Student: The target is a Tetracyclin repressor-like C-terminal domain-containing protein from Actinomycetes.

Target sequence: MPRTAQQATTAEPTTAGPADLATQANALFAQAIAGPREQLGERLFRMSLTAWENPALRPQLLQKISSATTGEEGAAQLRDHFTALFVDRVGEVVPAPRLRLNAVVAQIVGLIMLRYVMRMEPIASVSVDELVDTFAPTVQRHLDAAQDLSGPDPTPSTPQIPGD

Starting binder: GDEEEELDRLEDRFYRRYSGIVKDLTKVLFELLDLKEEVRGDPEARDFVDDLLEFLDDLFDILFDIFAEFIRFIRRMRRRIRRRRRRR

Predicted starting complex, target first:
């Protein structure tokens, strides 16, 4: 057995705590936004699938989902993460109402739930390319819905924070 | 017109350069993660690598701000071109 191959296979993937996950997510997001808006939906789906296809990241990602379903603190952490990393930042470069950006998140999260959590067929087994071809156009439609305006800064949506 | 074509070329160059920078910094990220594994048993070295990872995370944040400012610049220039066309 070659020593180099054994050393490579015995090195655990660089899995780290929550800070390393956040930095990797930041890097993936930076790659996703770096390009023409017309293909942003495709890049956002590929970013998400790249993270979830990585076996070093998937257990930590699953833990975040589990925490969100079992307690209010875990749900708030996940909401704040998606808001800060995705909704606020995409909103700075795509002048769309926040509800449209929420629709993008809903489609990505929905895909993730069906493929990686529920393992629903055929979504769980088809290729990443086929998933992107199937789902990215709808996400792109939401990203495109308000940007034909090319007007001033995005109009801030009045936050709808209903009481309980 | 020629002004719109120049803006399109500028935007394409910016995307290529920006994407290249992001890809290179992502490679640095993975090298730092590998280094962190190599120094797991040395708390002082591990803390130093964590500081580098934090700086890299801040750098990605700065890169996003640059991207957002560029997009706002492009939007302003396209509006100016449209106004010039209407005054013609």
């Amino acid at each position: 057995m070659p020593r180099t191959a054994q050393q490579a296979t015995t090195a655990e993937p660089t899995t780290a705590g929550p800070a390393d996950l956040a930095t990797q997510a930041n890097a993936l997001f930076a790659q996703a936004i770096a390009g023409p808006r017309e293909q942003l939906g495709e890049r956002l789906f590929r970013m998400s699938l790249t993270a979830w296809e990585n076996p070093a990241l998937r257990p930590q990602l699953l833990q975040k989902i589990s925490s969100a379903t079992t307690g209010e603190e875990g749900a708030a952490q996940l909401r704040d993460h998606f808001t800060a990393l995705f909704v606020d930042r995409v909103g700075e470069v795509v002048p769309a109402p926040r509800l449209r950006l929420n629709a993008v998140v809903a489609q990505i999260v929905g895909l993730i739930m069906l493929r990686y959590v529920m393992r629903m067929e055929p979504i769980a087994s088809v290729s990443v390319d086929e998933l992107v071809d199937t789902f990215a156009p709808t996400v792109q439609r939401h990203l495109d819905a308000a940007q034909d305006l090319s007007g001033p800064d995005p109009t801030p949506s009045t936050p709808q924070i209903p009481g309980d | 017109g020629d002004e719109e074509e120049e803006l399109d070329r500028l935007e394409d160059r910016f995307y290529r350069r920006y994407s290249g920078i992001v890809k290179d910094l992502t490679k640095v990220l993975f090298e730092l993660l590998d280094l962190k594994e190599e120094v797991r048993g040395d708390p002082e070295a591990r803390d130093f690598v964590d500081d580098l990872l934090e700086f890299l995370d801040d750098l990605f944040d700065i890169l996003f701000d640059i991207f957002a400012e560029f997009i706002r610049f492009i939007r302003r220039m396209r509006r100016r071109i449209r106004r010039r066309r209407r005054r013609r």

Tutor: Every structure and outcome here is a computed prediction, not a laboratory measurement.

Student: True or false: the binder mutant Phe64Asp/Ala68Phe would boost predicted affinity.

Tutor: False; predicted affinity falls sharply, and no reliable pose emerges. On the binder's second helix, Phe64 rests against target Phe29, Arg89, Glu92 and Val93, while Ala68 just grazes the last two. Aspartate may be repelled by Glu92, or the new ring may not fit, but either swap could be responsible.

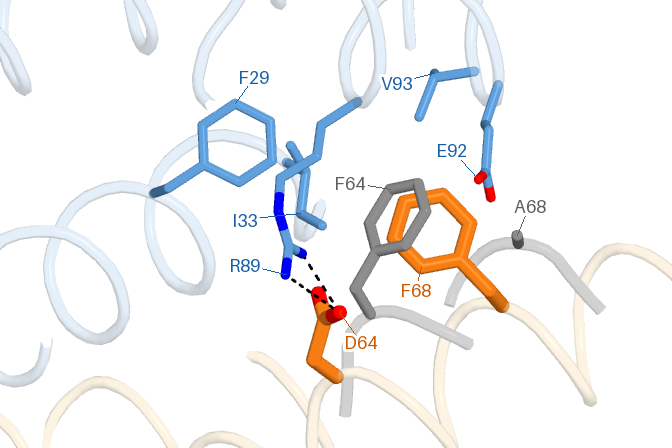
Phe64Asp/Ala68Phe near target Phe29, Arg89, Glu92 and Val93, with old side chains gray, new ones orange and target residues blue. Each close-up shows one of several predicted models, with close polar atoms joined by dashes; some don't hold up in repeat predictions, and the text doesn't count them.

Student: Does Asp61Glu/Phe67His leave predicted affinity intact?

Tutor: No, it is predicted to drop. Glu61 keeps the hydrogen bond to target Asn26 and the salt bridge to Arg89, and His67 still meets target Ile33 and Val93. But the binder shifts, and its Phe64 and Arg75 lose their hold on Val93. The two swaps' effects can't be separated here.

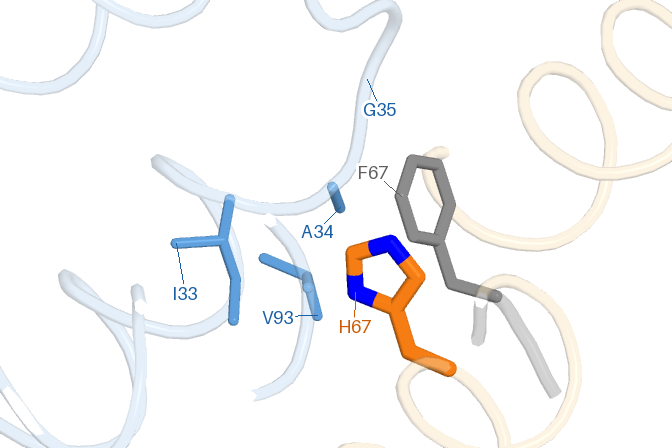
Phe67His beside target Ile33, Ala34, Gly35 and Val93.

Student: Does Asp57Asn make the modelled association less stable?

Tutor: No, the modelled association becomes more stable, and this mutant is now the baseline. Like the aspartate, Asn57 on the second helix lies against target Thr23 and hydrogen-bonds to Asn26, though a backbone hydrogen bond drops out. The contacts don't explain the gain. Perhaps a neutral amide suits this uncharged polar spot better.

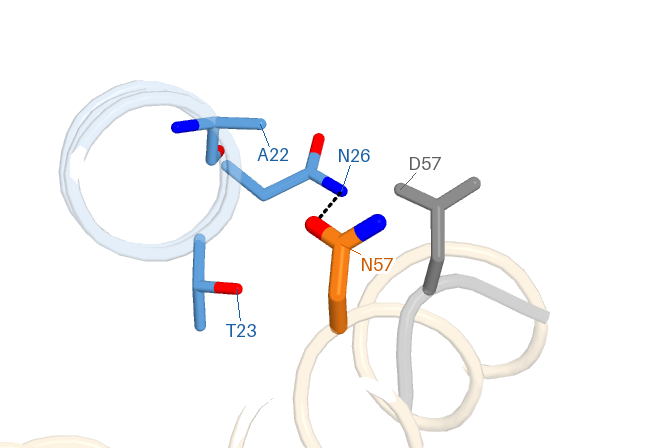
Asp57Asn beside target Ala22, Thr23 and Asn26.

Student: True or false: Tyr15Leu/Tyr18Phe would raise predicted affinity.

Tutor: False; predicted affinity goes down steeply. These first-helix tyrosines cover a target loop, Tyr15 at Gly35 and Pro36, and Tyr18 at Ala34. Phe18 keeps its partner, but Leu15 loses Pro36 and the binder moves. Losing a ring against proline could matter, as could losing either hydroxyl.

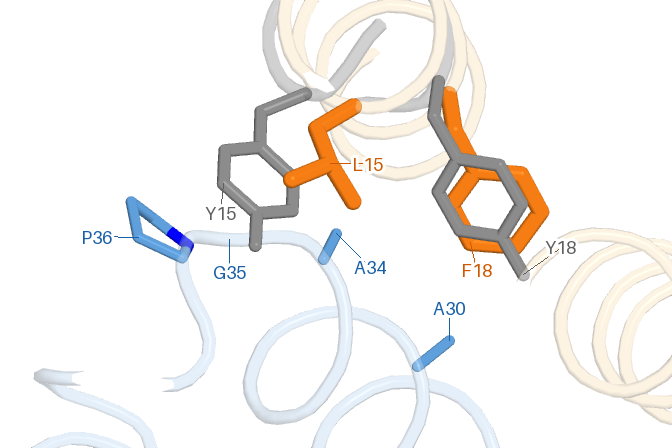
Tyr15Leu/Tyr18Phe near target Ala30, Ala34, Gly35 and Pro36.

Student: Is predicted affinity preserved with Arg72His/Arg79Met?

Tutor: It actually increases in the prediction, so both swaps join Asn57 in the baseline. Arg72 on the second helix forms a salt bridge with target Glu92. His72 instead hydrogen-bonds to that glutamate and lies against it, and binder Ala68 settles against it too. Position 79 has no lasting contact either way. A closer fit around Glu92 may help, but neither swap alone can take the credit.

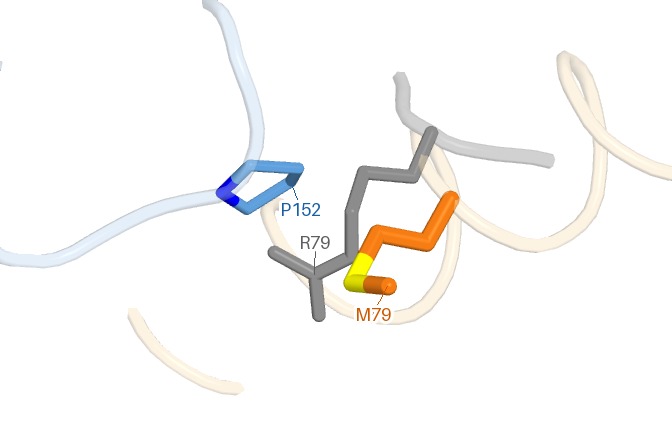
Arg79Met with target Pro152.

Student: Does Tyr18Phe by itself destabilize the modelled association?

Tutor: Yes, it is predicted to become much less stable. Phe18 still touches target Ala34, but the pose moves. Binder Ala68 leaves target Glu92, His72 loses its hydrogen bond there, and binder Ile71 leaves target Val93. Only a hydroxyl is removed, so it seems to matter, although it has no evident bonding partner.

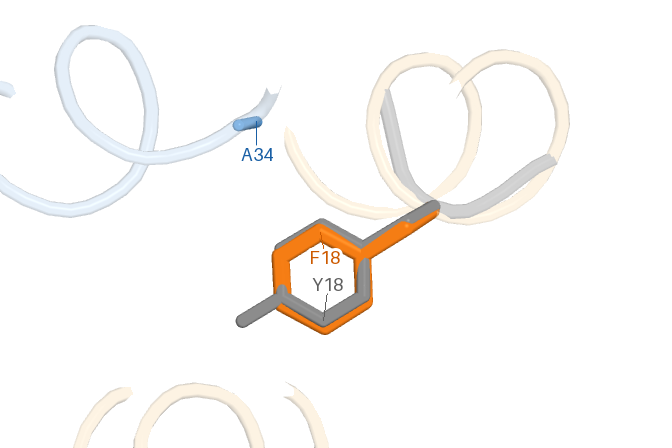
Tyr18Phe near target Ala34, with the old binder laid onto the new pose.

Student: True or false: Ile21Lys/Phe67His would improve predicted affinity.

Tutor: False; predicted affinity is far lower. Position 21, on the first helix, has no regular target contact as either residue. His67 stays against target Ile33 and Val93, but binder Phe64 trades Val93 for Ile33, and binder His72 no longer rests on target Glu92. A polar ring may disturb this greasy patch, though the lysine could also contribute.

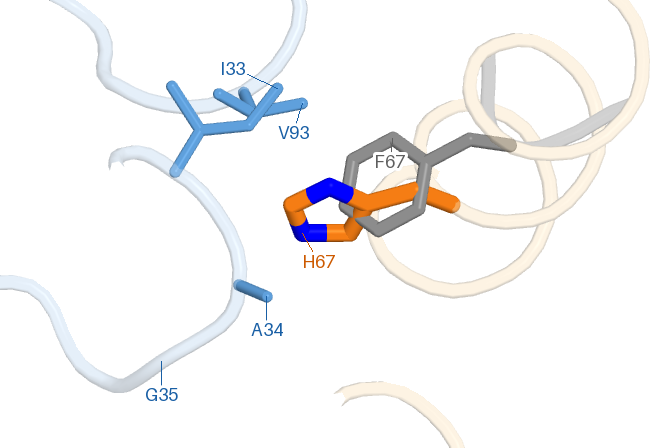
Phe67His with target Ile33, Ala34, Gly35 and Val93.

Student: Does Asp34Ala/Phe67His leave predicted affinity intact?

Tutor: No, there is a large predicted drop. Binder position 34, on the first helix, has no stable contact before or after. The pose shifts, binder Phe64 again moves from target Val93 to Ile33, and binder His72 stops lying against target Glu92. That repeated pattern casts suspicion on the shared histidine at 67.

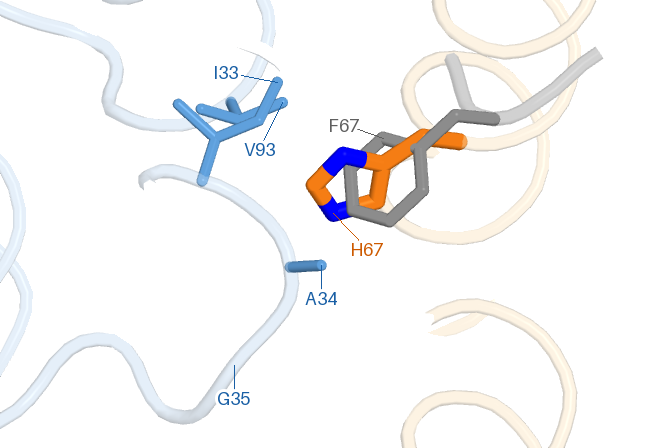
Phe67His near target Ile33, Ala34, Gly35 and Val93.

Student: Does Phe67His alone make the modelled association less stable?

Tutor: Yes, far less stable in the model, so this swap is enough to do the damage. His67 keeps the same target neighbours, yet the binder shifts and its Phe64 again exchanges Val93 for Ile33. Histidine is smaller and more polar than phenylalanine, and those hydrocarbon side chains offer its nitrogens nothing to bond with. Touching the same residues need not mean fitting them equally well.

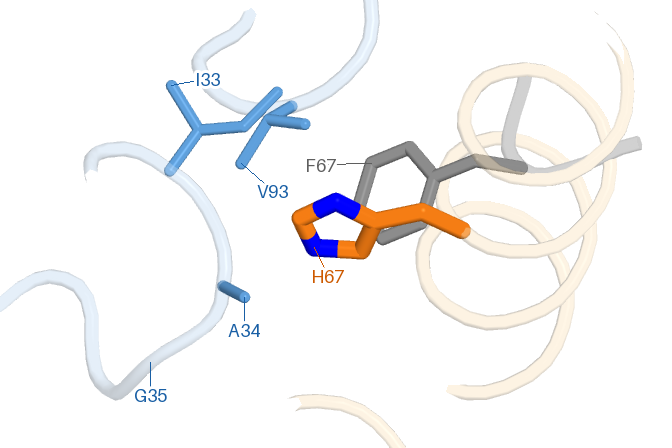
Phe67His alongside target Ile33, Ala34, Gly35 and Val93.

Student: True or false: Phe60Leu would boost predicted affinity.

Tutor: False; predicted affinity falls a long way. Phe60, on the second helix, spans target Asn26, Ala27 and Ala30, whereas leucine misses Ala30. Binder Phe64 also loses target Val93, and binder Ala68 loses target Glu92. Alanines leave room on a helix surface, and it probably takes a broad ring to fill it.

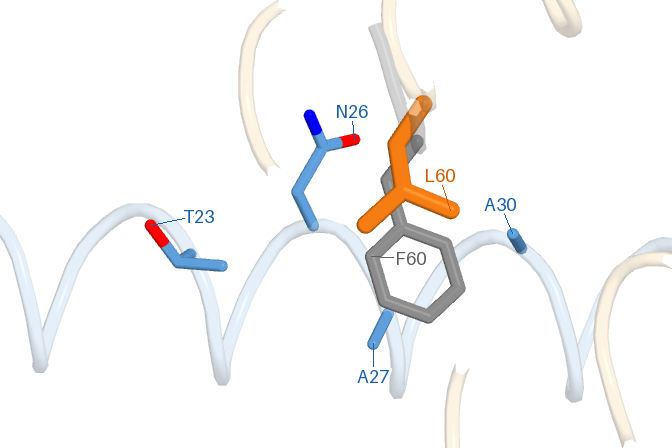
Phe60Leu beside target Thr23, Asn26, Ala27 and Ala30.

Student: Does predicted affinity hold up with Lys23Gln?

Tutor: Yes, it is predicted to stay about level, and the baseline keeps its lysine. Neither side chain at this first-helix position makes a lasting target contact, which probably explains the tolerance. The hydrogen bond from binder His72 to target Glu92 disappears without evident cost.

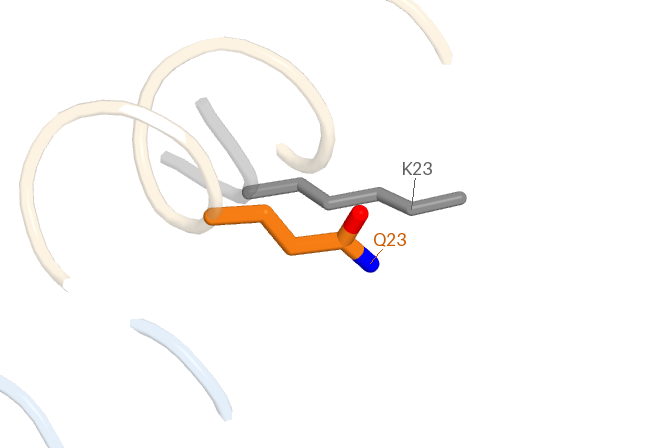
Lys23Gln, with no target residue close enough to be drawn.

Student: Does Thr26Ile/Asp61Glu weaken the modelled association?

Tutor: Yes, the predicted weakening is severe, and the binder has no dependable pose. In the baseline, first-helix Thr26 hydrogen-bonds to target Gln31, which isoleucine's side chain cannot do. Binder Asp61 links target Asn26 and Arg89, and the longer glutamate might strain that arrangement. Either or both could be at fault.

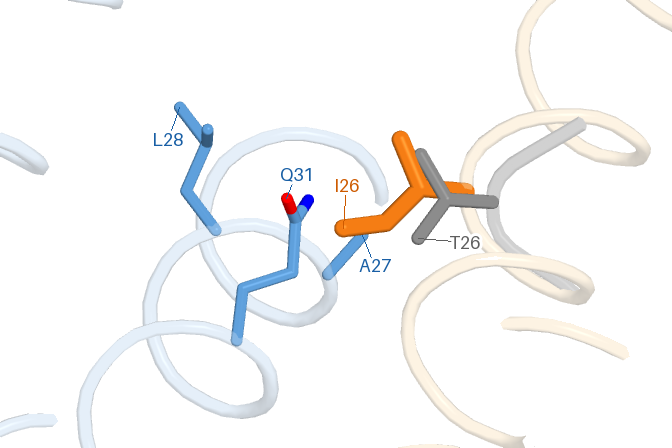
Thr26Ile near target Ala27, Leu28 and Gln31, with the mutant laid onto the earlier design's pose.

Student: True or false: Asp2Glu would raise predicted affinity.

Tutor: False; predicted affinity stays roughly level, and the swap isn't kept. It preserves the charge at the start of the first helix, where neither residue engages the target. Binder His72 again loses its hydrogen bond to target Glu92, suggesting that bond is dispensable.

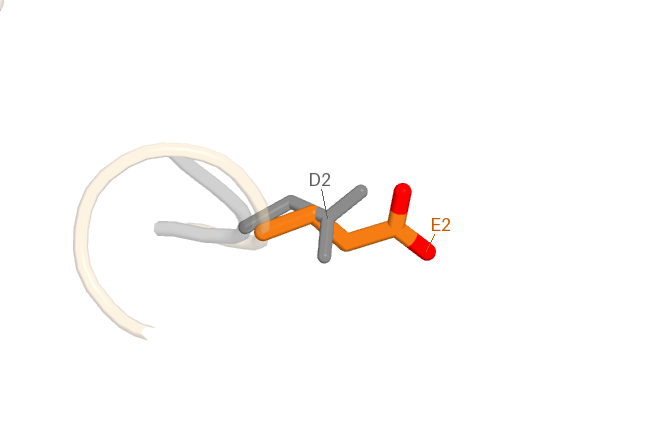
Asp2Glu, with the old binder laid onto the new pose and no target residue close enough to be drawn.

Student: Does Tyr15Leu alone leave predicted affinity intact?

Tutor: No, predicted affinity plunges. Tyr15 lies on target Gly35 and Pro36, but Leu15 holds neither. The binder shifts, its Thr26 loses the hydrogen bond to target Gln31, and its Ala68 leaves target Glu92. A flat ring probably covers the glycine and proline in a way that shorter, branched leucine cannot.

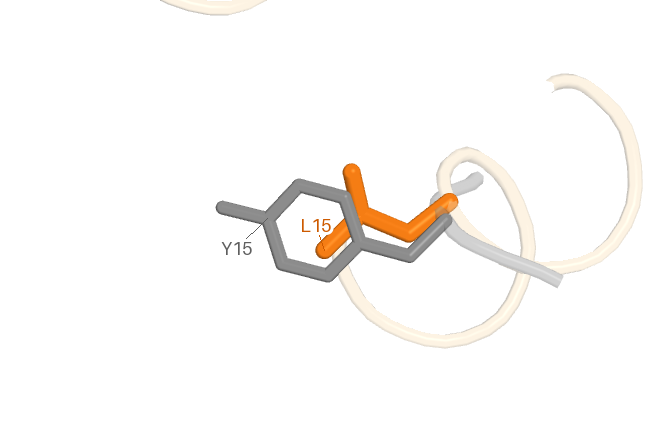
Tyr15Leu, with the old binder laid onto the new pose and no target residue close enough to be drawn.

Student: Does Phe64Tyr make the modelled association less stable?

Tutor: Yes, it is predicted to be less stable. Tyr64 keeps target Arg89, hydrogen-bonds to its backbone and picks up Ile33, but gives up Phe29, Glu92 and Val93. Binder Ala68 loses Glu92 as well. The hydroxyl seems to draw the ring out of its snug position, costing more than the new bond repays.

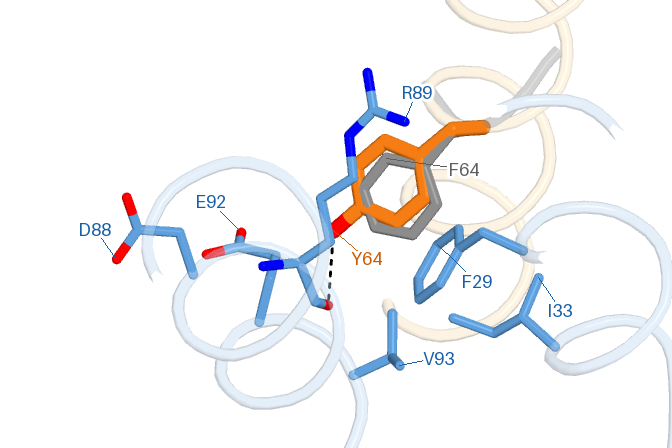
Phe64Tyr among target Phe29, Ile33, Asp88, Arg89, Glu92 and Val93.

Student: True or false: Asp34Ala/Asp61Glu would improve predicted affinity.

Tutor: False; predicted affinity drops heavily. Binder position 34 still has no regular contact. Glu61 loses both the salt bridge to target Arg89 and the hydrogen bond to Asn26, which it now only brushes. Hydrogen bonds from binder Asn57 and His72 go too. Glutamate's extra length is a plausible cause, but it keeps both links in Asp61Glu/Phe67His and never appears alone.

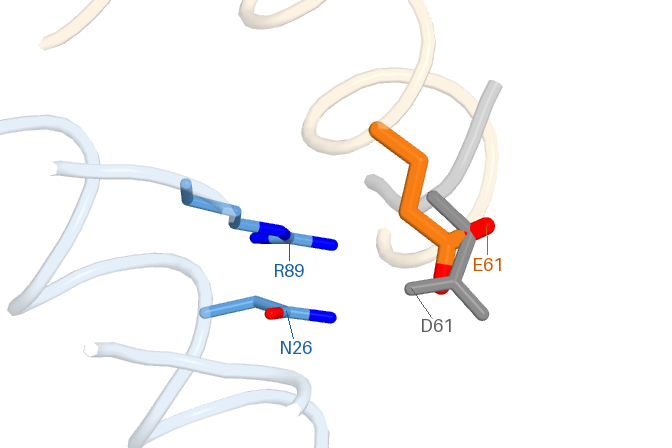
Asp61Glu beside target Asn26 and Arg89.

Student: Which design comes out best overall?

Tutor: The baseline carrying Asp57Asn/Arg72His/Arg79Met, which has a confidently modelled interface and is predicted to bind better than the start.

Its sequence is: GDEEEELDRLEDRFYRRYSGIVKDLTKVLFELLDLKEEVRGDPEARDFVDDLLEFLNDLFDILFDIFAEFIHFIRRMRMRIRRRRRRR

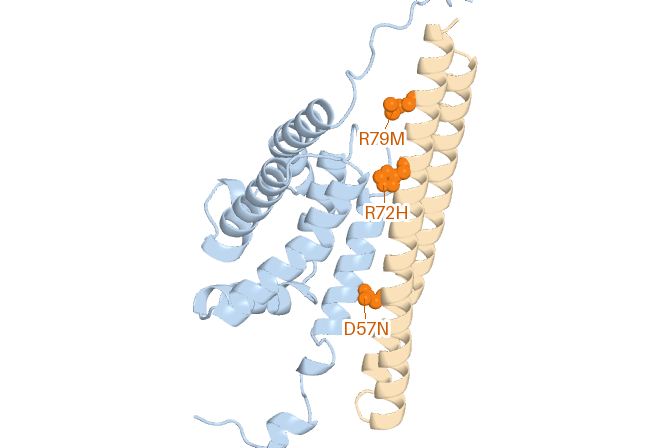
The whole final complex, with the target pale blue, the binder pale orange and the side chains that differ from the start as orange spheres.

Student: So what does this target want from a binder?

Tutor: The predictions favor aromatic rings along both binder helices. On the first, Tyr15 and Tyr18 cover the target loop from Ala34 to Pro36. On the second, Phe60 fills the space by target Ala27 and Ala30, Phe64 sits by Phe29 and Val93, and Phe67 covers Ile33 and Val93. Binder Val22, Leu29, Leu33 and Ile71 add nonpolar contact, though their importance is untested.

Around these, the predictions favor neutral asparagine at 57 for target Asn26, and His72 against target Glu92, together with Met79. They also lean toward keeping binder Asp61 for target Asn26 and Arg89, and binder Thr26 for target Gln31, though that evidence comes only from paired swaps.

They disfavor leucine at 15 or 60, histidine at 67, removing the hydroxyl at 18 and adding one at 64. Mild swaps at the noncontacting positions 2 and 23 look harmless, but at these aromatic positions even a close chemical relative is predicted to weaken binding.